# Reshaping a minibinder for undecaprenyl-diphosphate phosphatase

The target was bacterial undecaprenyl-diphosphate phosphatase.

Target sequence: MDFLRRRWRRLLLAFAGLLLPLWGFGELADEVREAEAFPFDAPLLQFARAIARDGFDRAFLLFSQLGYQWGVVPFDALLVLALAALRKLREGLFAGIAIIGSALLNLGAKQLFARARPSLWESIAPESTFSFPSGHAMGSITLALVLALLAWHTRWRWWVAAPMAAFVAMVGLSRVYLGVHYPSDILAGWAAASAWTVAAYLLVFPHGQRPWRGR

Starting binder, 64 residues: KEEFLILLKLTKFLEKKFDKIFKKMKKKVGGKNKKNLKIFYKIFKFLQYIFYKVLKEEEEEEEK

Here is the predicted structure of the unmutated complex.
């Protein structure tokens, strides 16, 4: 009678973080594959253009850089190196699988779907690669989930999860603001990276095993 | 036990929906992209397998 009440935590993580995002990515990918317009993509891009100004330009450029080359990518490297240096090998394995796998999935998916980027206006930070799914979205949420899952059974869980959630949101918004991604690219990136990262966690820490419990 | 069967039924329903989406995508790709789509499908099925694996783990822990 109390199966869910006793077992709900890992089941919720697996359902909300793996299964539901995996299905959501499939739905988004199906629509992109058929070149169907999402009703929210153009209106949200046009809204971002309508509010554009110098202060917002600088702020969103900063978040875009932090979400990739000047934040997430260097921090990923430092995180994996720090875990290895501290001899936290299972935690490092989880982080490495999540980070590397997410990057490889993004590269493969971009080539498979070959979605052209938005061209509604000339971006101040143009991109030349395929649009779907967003690499910034995948990279930022992968790091956020790695950190949140590693911190989840500590008293610091919300001090990690809440700021990282805000960061992920701001990175995603920055890509739409800059006119280089559709909102649907961001949603798909979050879904794919969430499914992959949560699957990596559940695989590396089976049977309710927790980070930091030895080796 | 009843709750576990409901979750299993839901996951099988979603699995069937995804297989339909994949079949639709498969009809529209050709050549090089067909190989990439097959790899993508295998990854999706592996991720679905991990969900089933977690269901089994929790059922086993409940029986202890």
């Amino acid at each position: 009678m109390d199966f869910l009440r006793r077992r709900w935590r890992r089941l919720l993580l697996a359902f909300a973080g793996l299964l539901l995002p995996l299905w959501g990515f499939g739905e988004l990918a199906d629509e992109v594959r058929e070149a169907e317009a999402f009703p929210f993509d153009a209106p949200l891009l046009q809204f971002a253009r309508a509010i554009a100004r110098d202060g917002f330009d600088r702020a969103f450029l900063l978040f875009s850089q932090l979400g990739y080359q000047w934040g997430v990518v260097p921090f990923d490297a430092l995180l994996v190196l720090a875990l290895a240096a501290l001899r936290k090998l299972r935690e490092g394995l989880f982080a490495g699988i999540a980070i590397i796998g997410s990057a490889l999935l993004n590269l493969g998916a971009k080539q498979l779907f070959a979605r052209a980027r938005p061209s509604l206006w000339e971006s101040i930070a143009p991109e030349s690669t395929f649009s779907f799914p967003s690499g910034h979205a995948m990279g930022s949420i992968t790091l956020a989930l790695v950190l949140a899952l590693l911190a989840w059974h500590t008293r610091w869980r919300w001090w990690v999860a809440a700021p990282m959630a805000a960061f992920v949101a701001m990175v995603g918004l920055s890509r739409v603001y800059l006119g280089v991604h559709y909102p649907s690219d961001i949603l798909a990136g979050w879904a794919a990276a969430s499914a992959w990262t949560v699957a990596a966690y559940l695989l590396v820490f089976p049977h309710g095993q927790r980070p930091w419990r030895g080796r | 036990k009843e709750e576990f069967l409901i979750l299993l039924k839901l996951t099988k329903f979603l699995e069937k929906k995804f297989d339909k989406i994949f079949k639709k995508m498969k009809k529209k790709v050709g050549g090089k992209n067909k190989k990439n789509l097959k790899i993508f499908y295998k990854i999706f099925k592996f991720l679905q397998y991990i969900f089933y694996k977690v269901l089994k783990e929790e059922e086993e822990e409940e029986e202890k």

Nothing here was measured: every structure and every statement about binding is a computed prediction.

## The helix 2 face and its flanks

The first variant combined F44M and F51Y in the binder's helix 2. Phe44 had rested against target Leu22 and Phe25, and Phe51 against target Ala14, Phe15 and Leu19. Predicted binding paralleled the starting design, which remained the running best. The methionine let go of Phe25, while the tyrosine kept the old ring's partners and added Leu18, so the loss and gain may have offset each other.

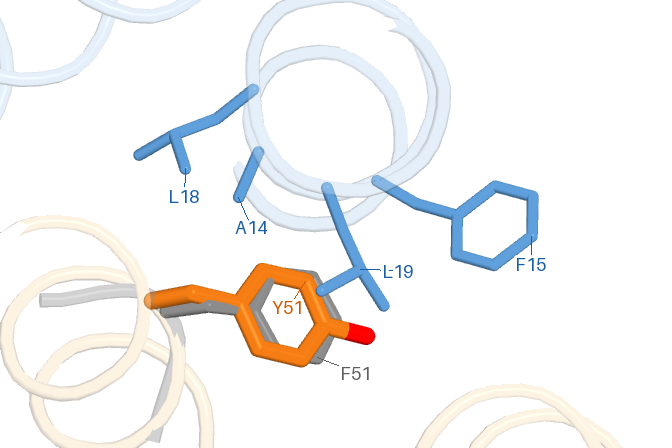
F51Y beside target Ala14, Phe15, Leu18 and Leu19, with the old side chain gray, the new one orange and target residues blue, as in all the close-ups. The close-ups each come from a single predicted structure, whose polar contacts are dashed; some don't hold up in repeat predictions, and the text doesn't count them.

Next came F18Q, K24N, V29D and I50Y. Binder Phe18 had grazed target Gly26, Lys24 had formed salt bridges with target Asp30 and Glu34, and loop residue Val29 had no lasting partner. Ile50 had sat among target Leu18, Ala199 and Leu203. The model gave a large loss in affinity, and the binder could no longer be placed reliably. A tyrosine may have been too bulky for position 50, but the other replacements could also have been responsible.

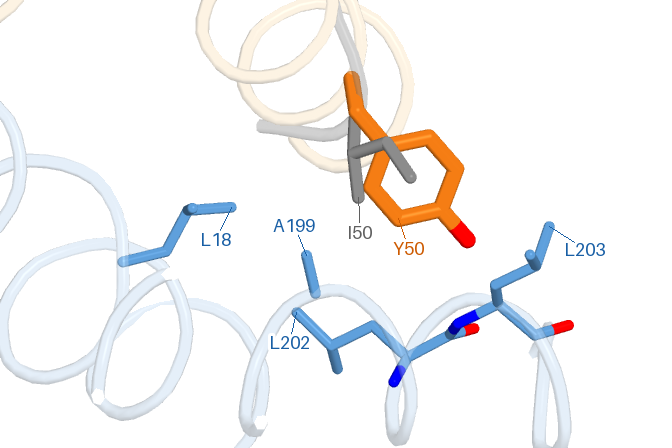
I50Y with target Leu18, Ala199, Leu202 and Leu203.

L55A and E57S shortened side chains late in helix 2. Leu55 had leaned on target Leu11. Glu57 had paired with target Arg10, lain against Pro206 and His207, and hydrogen-bonded to the His207 backbone. Predicted affinity declined from the running best. The alanine hardly reached Leu11, and the serine retained only a hydrogen bond to His207. Both probably fell short of surfaces that the longer residues had covered.

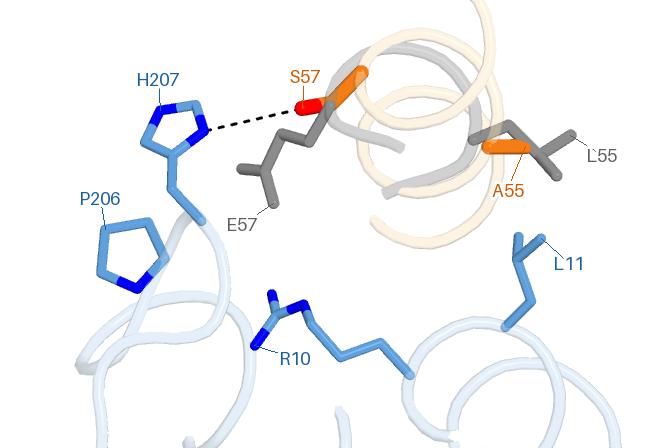
E57S and L55A with target Arg10, Leu11, Pro206 and His207.

E3M was paired with I50G. Binder Glu3 had hydrogen-bonded to the backbone of target Phe3 and touched Leu4, while Ile50 had occupied the hydrophobic site at target Leu18, Ala199 and Leu203. The expected effect was severely detrimental, leaving no dependable model of the complex. Glycine offers no side chain to bury and tends to weaken a helix, which made it the likelier cause, though E3M was never tested separately.

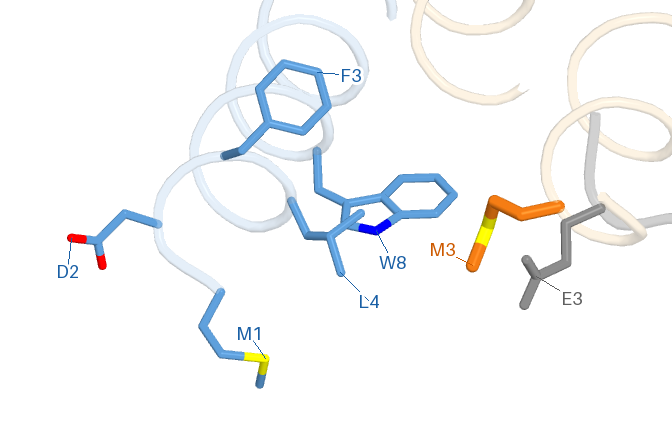
E3M with target Met1, Asp2, Phe3, Leu4 and Trp8.

L47W and E61W put tryptophans into helix 2. Leu47 had nestled against target Leu22 and Trp196, and Glu61 had engaged target Arg7 through packing, a salt bridge and a backbone hydrogen bond. This variant was predicted to underperform the running best by a wide margin, with no trustworthy placement. An indole at 47 may have crowded the target's helices, and losing the acid beside Arg7 may have added to the cost.

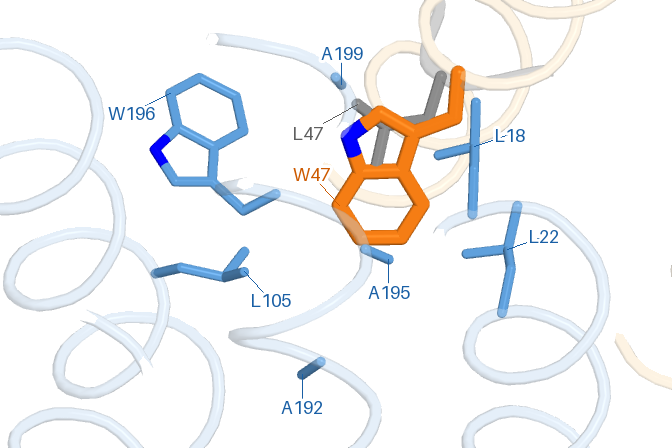
L47W among target Leu18, Leu22, Leu105, Ala192, Ala195, Trp196 and Ala199.

## The charged contacts and the hydrophobic center

The following variant carried K24F, K53I, E57Q and E61D. Binder Lys24 had paired with target Asp30 and Glu34, and Lys53 had skimmed target Pro206. Glu57 had spanned target Arg10, Pro206 and His207, and Glu61 had held target Arg7. Computed affinity was essentially unchanged, so the running best stood. Phe24 settled against target Arg33, and Ile53 found no stable partner. Gln57 kept the Pro206 and His207 contacts and hydrogen-bonded to Arg10, while Asp61 preserved the Arg7 salt bridge and reached His207. Reach therefore seemed to matter more than charge at 57.

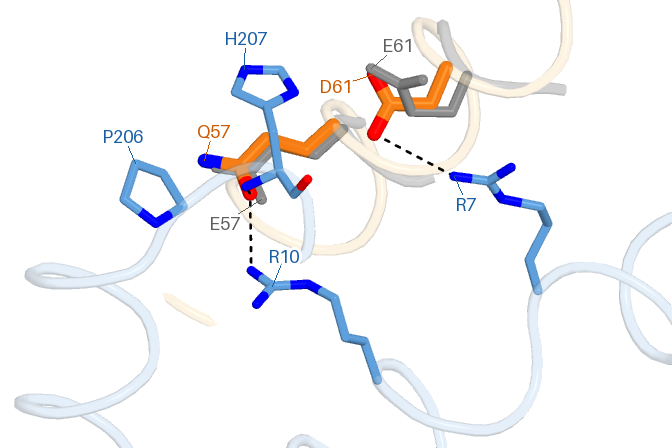
E57Q and E61D with target Arg7, Arg10, Pro206 and His207.

E57S was then combined with L7E. Binder Leu7 had only brushed target Leu4 and Leu11, whereas Glu57 had its contacts with target Arg10, Pro206 and His207. The prediction was a decline from the running best. Glu7 made no lasting contact, and Ser57 scarcely met His207. Serine at 57 had now accompanied both plain losses, which suggested it was too short, although neither variant isolated it.

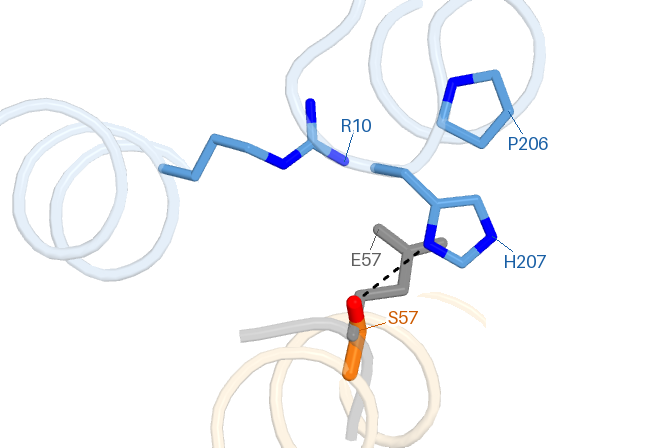
E57S with target Arg10, Pro206 and His207.

F40W, I43L, I50Q and F51E ran along the hydrophobic face of helix 2. Phe40 had touched target Phe25 and Leu112, and Ile43 target Leu105 and Trp196. Ile50 and Phe51 had together covered target Ala14, Phe15, Leu18, Leu19, Ala199 and Leu203. The modelled effect was strongly detrimental, and no convincing complex emerged. Placing an amide and a carboxylate side by side against that greasy surface was the most plausible cause, since they would shed water without gaining polar partners.

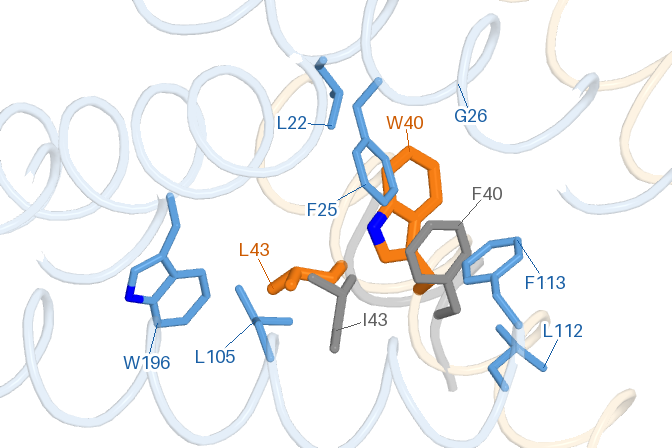
F40W and I43L, overlaid on the earlier design's pose, with target Leu22, Phe25, Gly26, Leu105, Leu112, Phe113 and Trp196.

L47M and E61D altered the leucine facing target Leu22 and Trp196 and the glutamate holding target Arg7. Predicted binding matched the running best, and neither replacement was kept. Met47 retained both partners and extended to target Leu18, Ala195 and Ala199. Asp61 gave up the salt bridge but hydrogen-bonded to Arg7 through its backbone, and to His207. A flexible hydrophobic chain apparently fitted at 47, though its wider contacts brought the pair no net benefit.

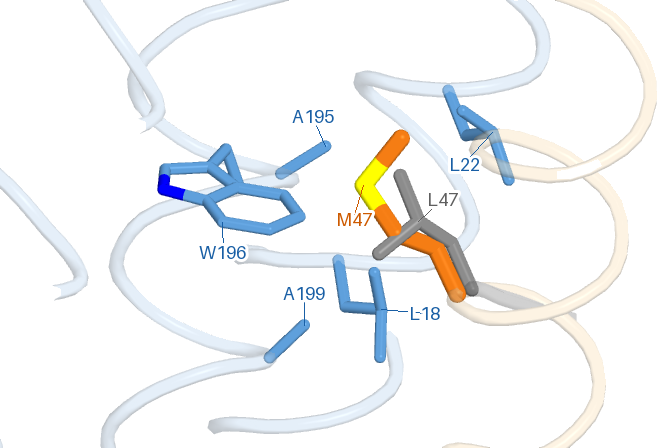
L47M with target Leu18, Leu22, Ala195, Trp196 and Ala199.

## Helix 1 and the acidic tail

K24H and L55M changed the lysine bridging target Asp30 and Glu34 and the leucine beside target Leu11. The calculation showed no real change in affinity, and the running best stayed. His24 hydrogen-bonded to both acids, and Met55 still lay against Leu11. Each newcomer seemed to do much the same job as its predecessor.

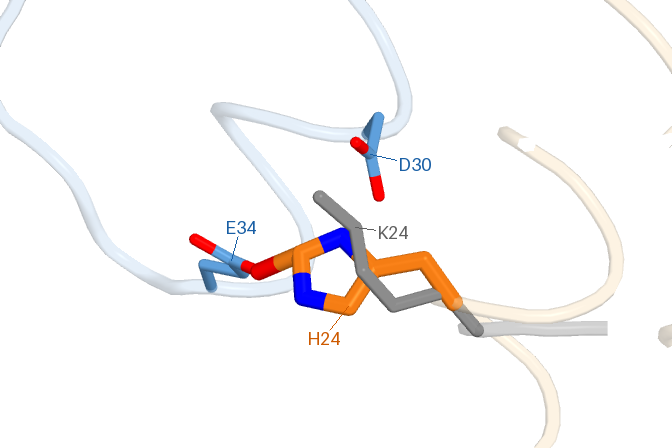
K24H with target Asp30 and Glu34.

The next set was L14Q, F40L, E59Y and E62D. Binder Leu14 had touched target Leu19 and Trp23, and Phe40 target Phe25 and Leu112. Glu59 had grazed target Phe3, while Glu62 had lain against Phe3 and paired with target Arg6. Predicted affinity improved, and this variant became the running best. Gln14 kept the leucine's partners, and Leu40 exchanged Phe25 for target Phe113. Tyr59 rested on Phe3, and Asp62 added contact with target Arg7 while keeping the Arg6 salt bridge. Better coverage of the target's N-terminal helix may have helped, but no single replacement could be credited.

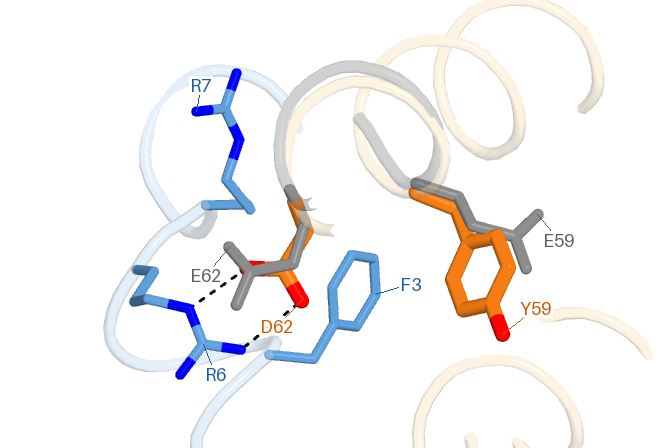
E62D and E59Y with target Phe3, Arg6 and Arg7.

On that background came F4N and K24R. Binder Phe4 had been making only slight contact with target Phe3, and Lys24 a salt bridge with target Asp30. No appreciable effect on affinity was expected, and neither was retained. Asn4 stayed just as marginal, and Arg24 reproduced the salt bridge. Having accommodated phenylalanine, histidine and arginine, position 24 looked permissive.

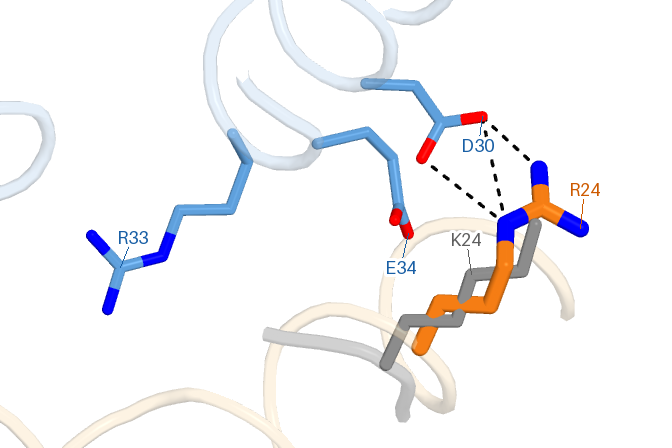
K24R with target Asp30, Arg33 and Glu34.

I21N and V54Y replaced branched hydrophobic residues, one on each binder helix. Ile21 had lain over target Gly26 and Asp30, and Val54 between target Ala14 and Leu202. The variant was predicted to underperform the running best. Asn21 hydrogen-bonded to target Glu27 but left Gly26. Tyr54 kept the valine's partners and reached target Arg10, hydrogen-bonding to its backbone, while binder Glu57 lost its salt bridge to that arginine. The new hydrogen bonds perhaps failed to repay the loss of close packing by compact side chains.

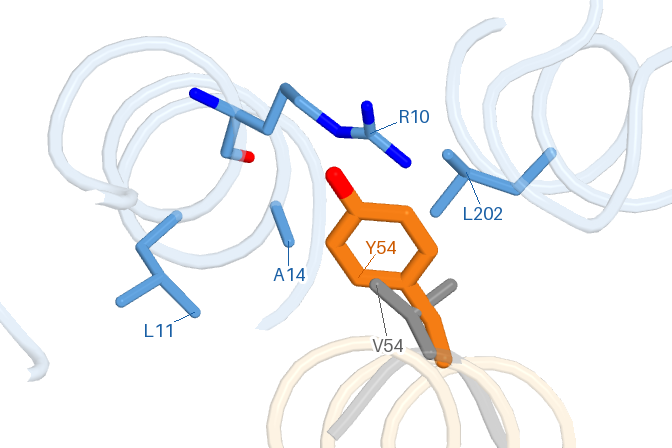
V54Y with target Arg10, Leu11, Ala14 and Leu202.

K28E reversed a charge at the end of helix 1 and was accompanied by Y52K in helix 2. Lys28 had paired with target Glu34, and Tyr52 had no persistent partner. The model gave a gain in affinity, and both replacements were carried forward. Glu28 lay along target Arg33 and formed a salt bridge with it, while binder Met25 gained target Leu112. Lys52 stayed off the interface. Arg33 may have been the better partner for position 28, though an indirect contribution from Y52K could not be excluded.

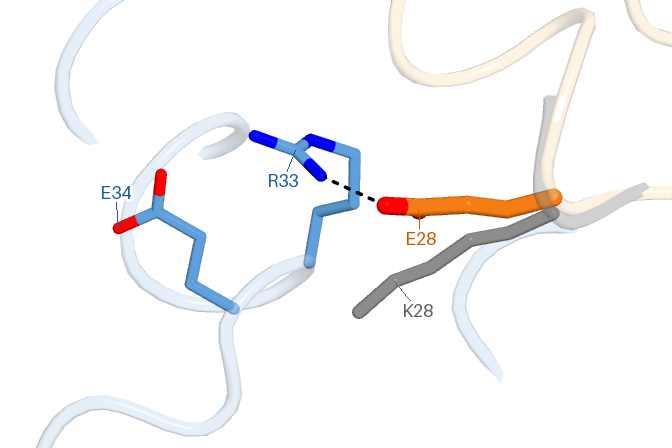
K28E with target Arg33 and Glu34.

## Along helix 2 from its first turns

E2P and N36I changed residues near the start of each binder helix, neither of which had held a consistent contact with the target. Computed affinity improved on the running best, and the pair was adopted. Pro2 remained free, but Ile36 came to rest on target Gly108 and Gln111. Glycine leaves a shallow hollow on a helix surface, and the isoleucine plausibly covered it. Proline is also well tolerated at the start of a helix and may have contributed.

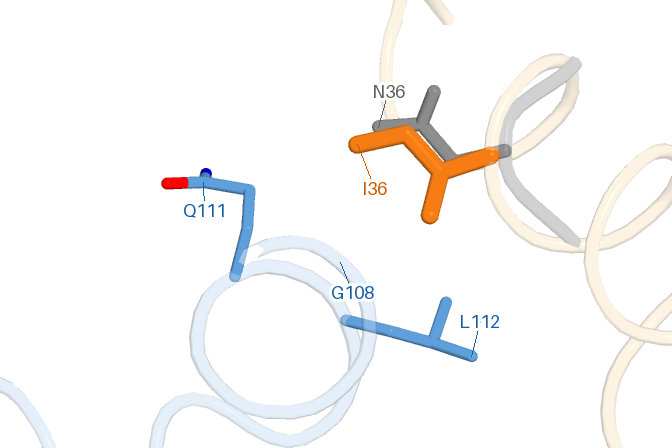
N36I with target Gly108, Gln111 and Leu112.

I43V and I50T trimmed the isoleucines facing target Leu105 and Trp196, and target Leu18, Ala199 and Leu203, respectively. The predicted effect was negligible, so the running best was unchanged. Both smaller residues kept all of those partners. Threonine shares isoleucine's branched shape and offers a methyl group, which may explain why position 50 tolerated some polarity.

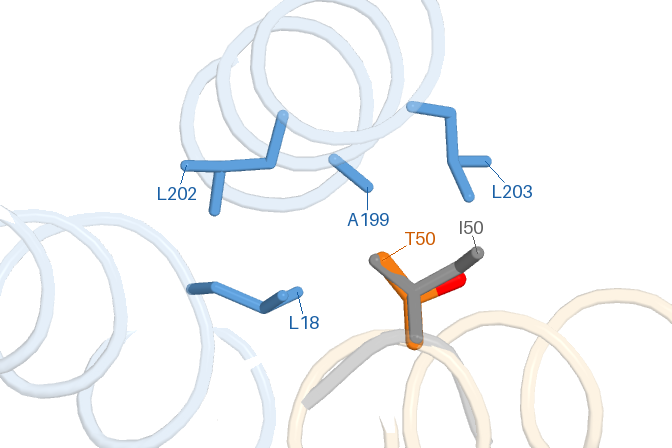
I50T with target Leu18, Ala199, Leu202 and Leu203.

L47R came with E57I, E60A and D62N. Binder Leu47 had sat against target Leu22, Ala195 and Trp196. Glu57 had engaged target Arg10, Pro206 and His207, Glu60 had brushed His207, and Asp62 had touched target Phe3 and Arg7 and paired with Arg6. Predicted binding fell far below the running best, and the binder's position became uncertain. The variant pushed a charge into a hydrophobic site while stripping acids from beside the target's arginines, and either could have been costly.

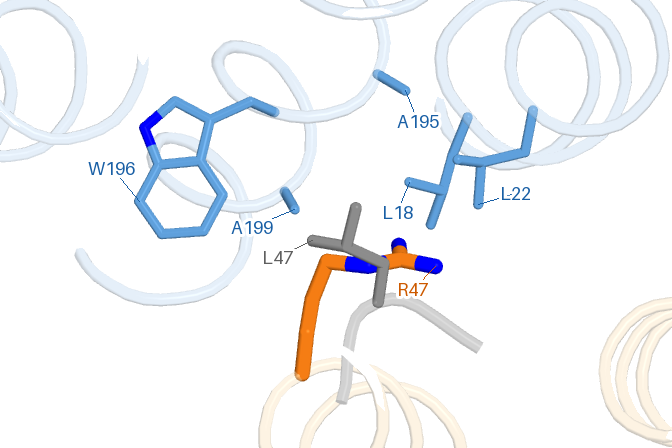
L47R with target Leu18, Leu22, Ala195, Trp196 and Ala199.

I50M and E57Y revisited the isoleucine at target Leu18, Ala199 and Leu203 and the glutamate at target Arg10, Pro206 and His207. Modelled affinity showed no real change, and the pair was not adopted. Met50 exchanged Leu18 for target Leu202. Tyr57 lay against His207, and both it and binder Glu58 now lacked salt bridges to Arg10. Those bridges thus seemed dispensable here, perhaps because the ring supplied packing that serine could not.

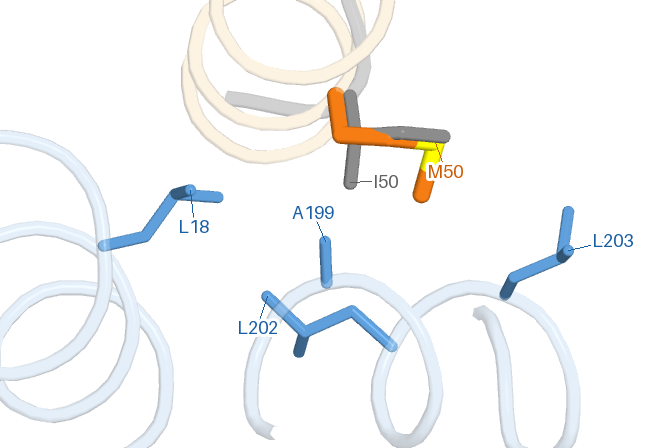
I50M with target Leu18, Ala199, Leu202 and Leu203.

## What this target wants

The best design overall was the one completed by E2P and N36I, which also carried L14Q, K28E, F40L, Y52K, E59Y and E62D. It was predicted to bind far better than the starting design, with a confidently modelled interface.

Final sequence: KPEFLILLKLTKFQEKKFDKIFKKMKKEVGGKNKKILKILYKIFKFLQYIFKKVLKEEYEEDEK

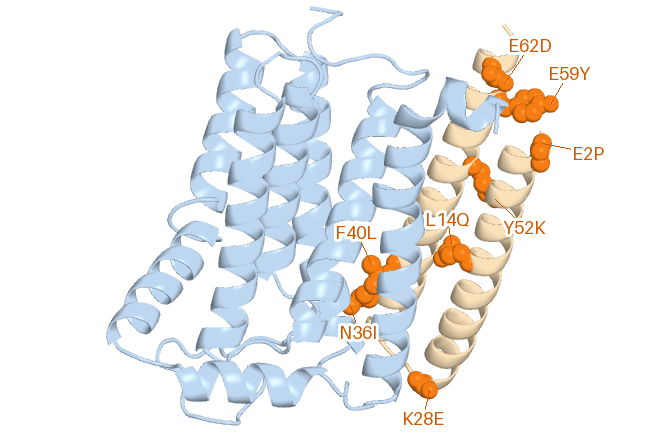
The final complex, with the target pale blue, the binder pale orange and side chains that differ from the start as orange spheres.

The predictions favored a hydrophobic stripe on binder helix 2, at positions 43, 44, 47, 50, 51 and 54, laid against the target's Ala14 to Phe25 stretch, Leu105, and the Ala195 to Leu203 stretch. Leucine or methionine suited 47, isoleucine, threonine or methionine suited 50, and phenylalanine or tyrosine suited 51. The best design extended this stripe with Ile36 over target Gly108 and kept compact hydrophobic residues at 21 and 54.

Around that core, the models favored an acid at binder position 28 facing target Arg33, and acids at 58, 61 and 62 near target Arg6, Arg7 and Arg10. Position 57 appeared to need enough length to lie against target His207, with glutamate, glutamine or tyrosine all serving, while position 24 accepted varied chemistry.

The choices to avoid, all inferred from variants with several replacements, were serine at 57 and drastic changes in the center of the stripe: tryptophan or arginine at 47, glycine, tyrosine or glutamine at 50, and glutamate at 51. Every large predicted loss included a replacement at 47 or 50.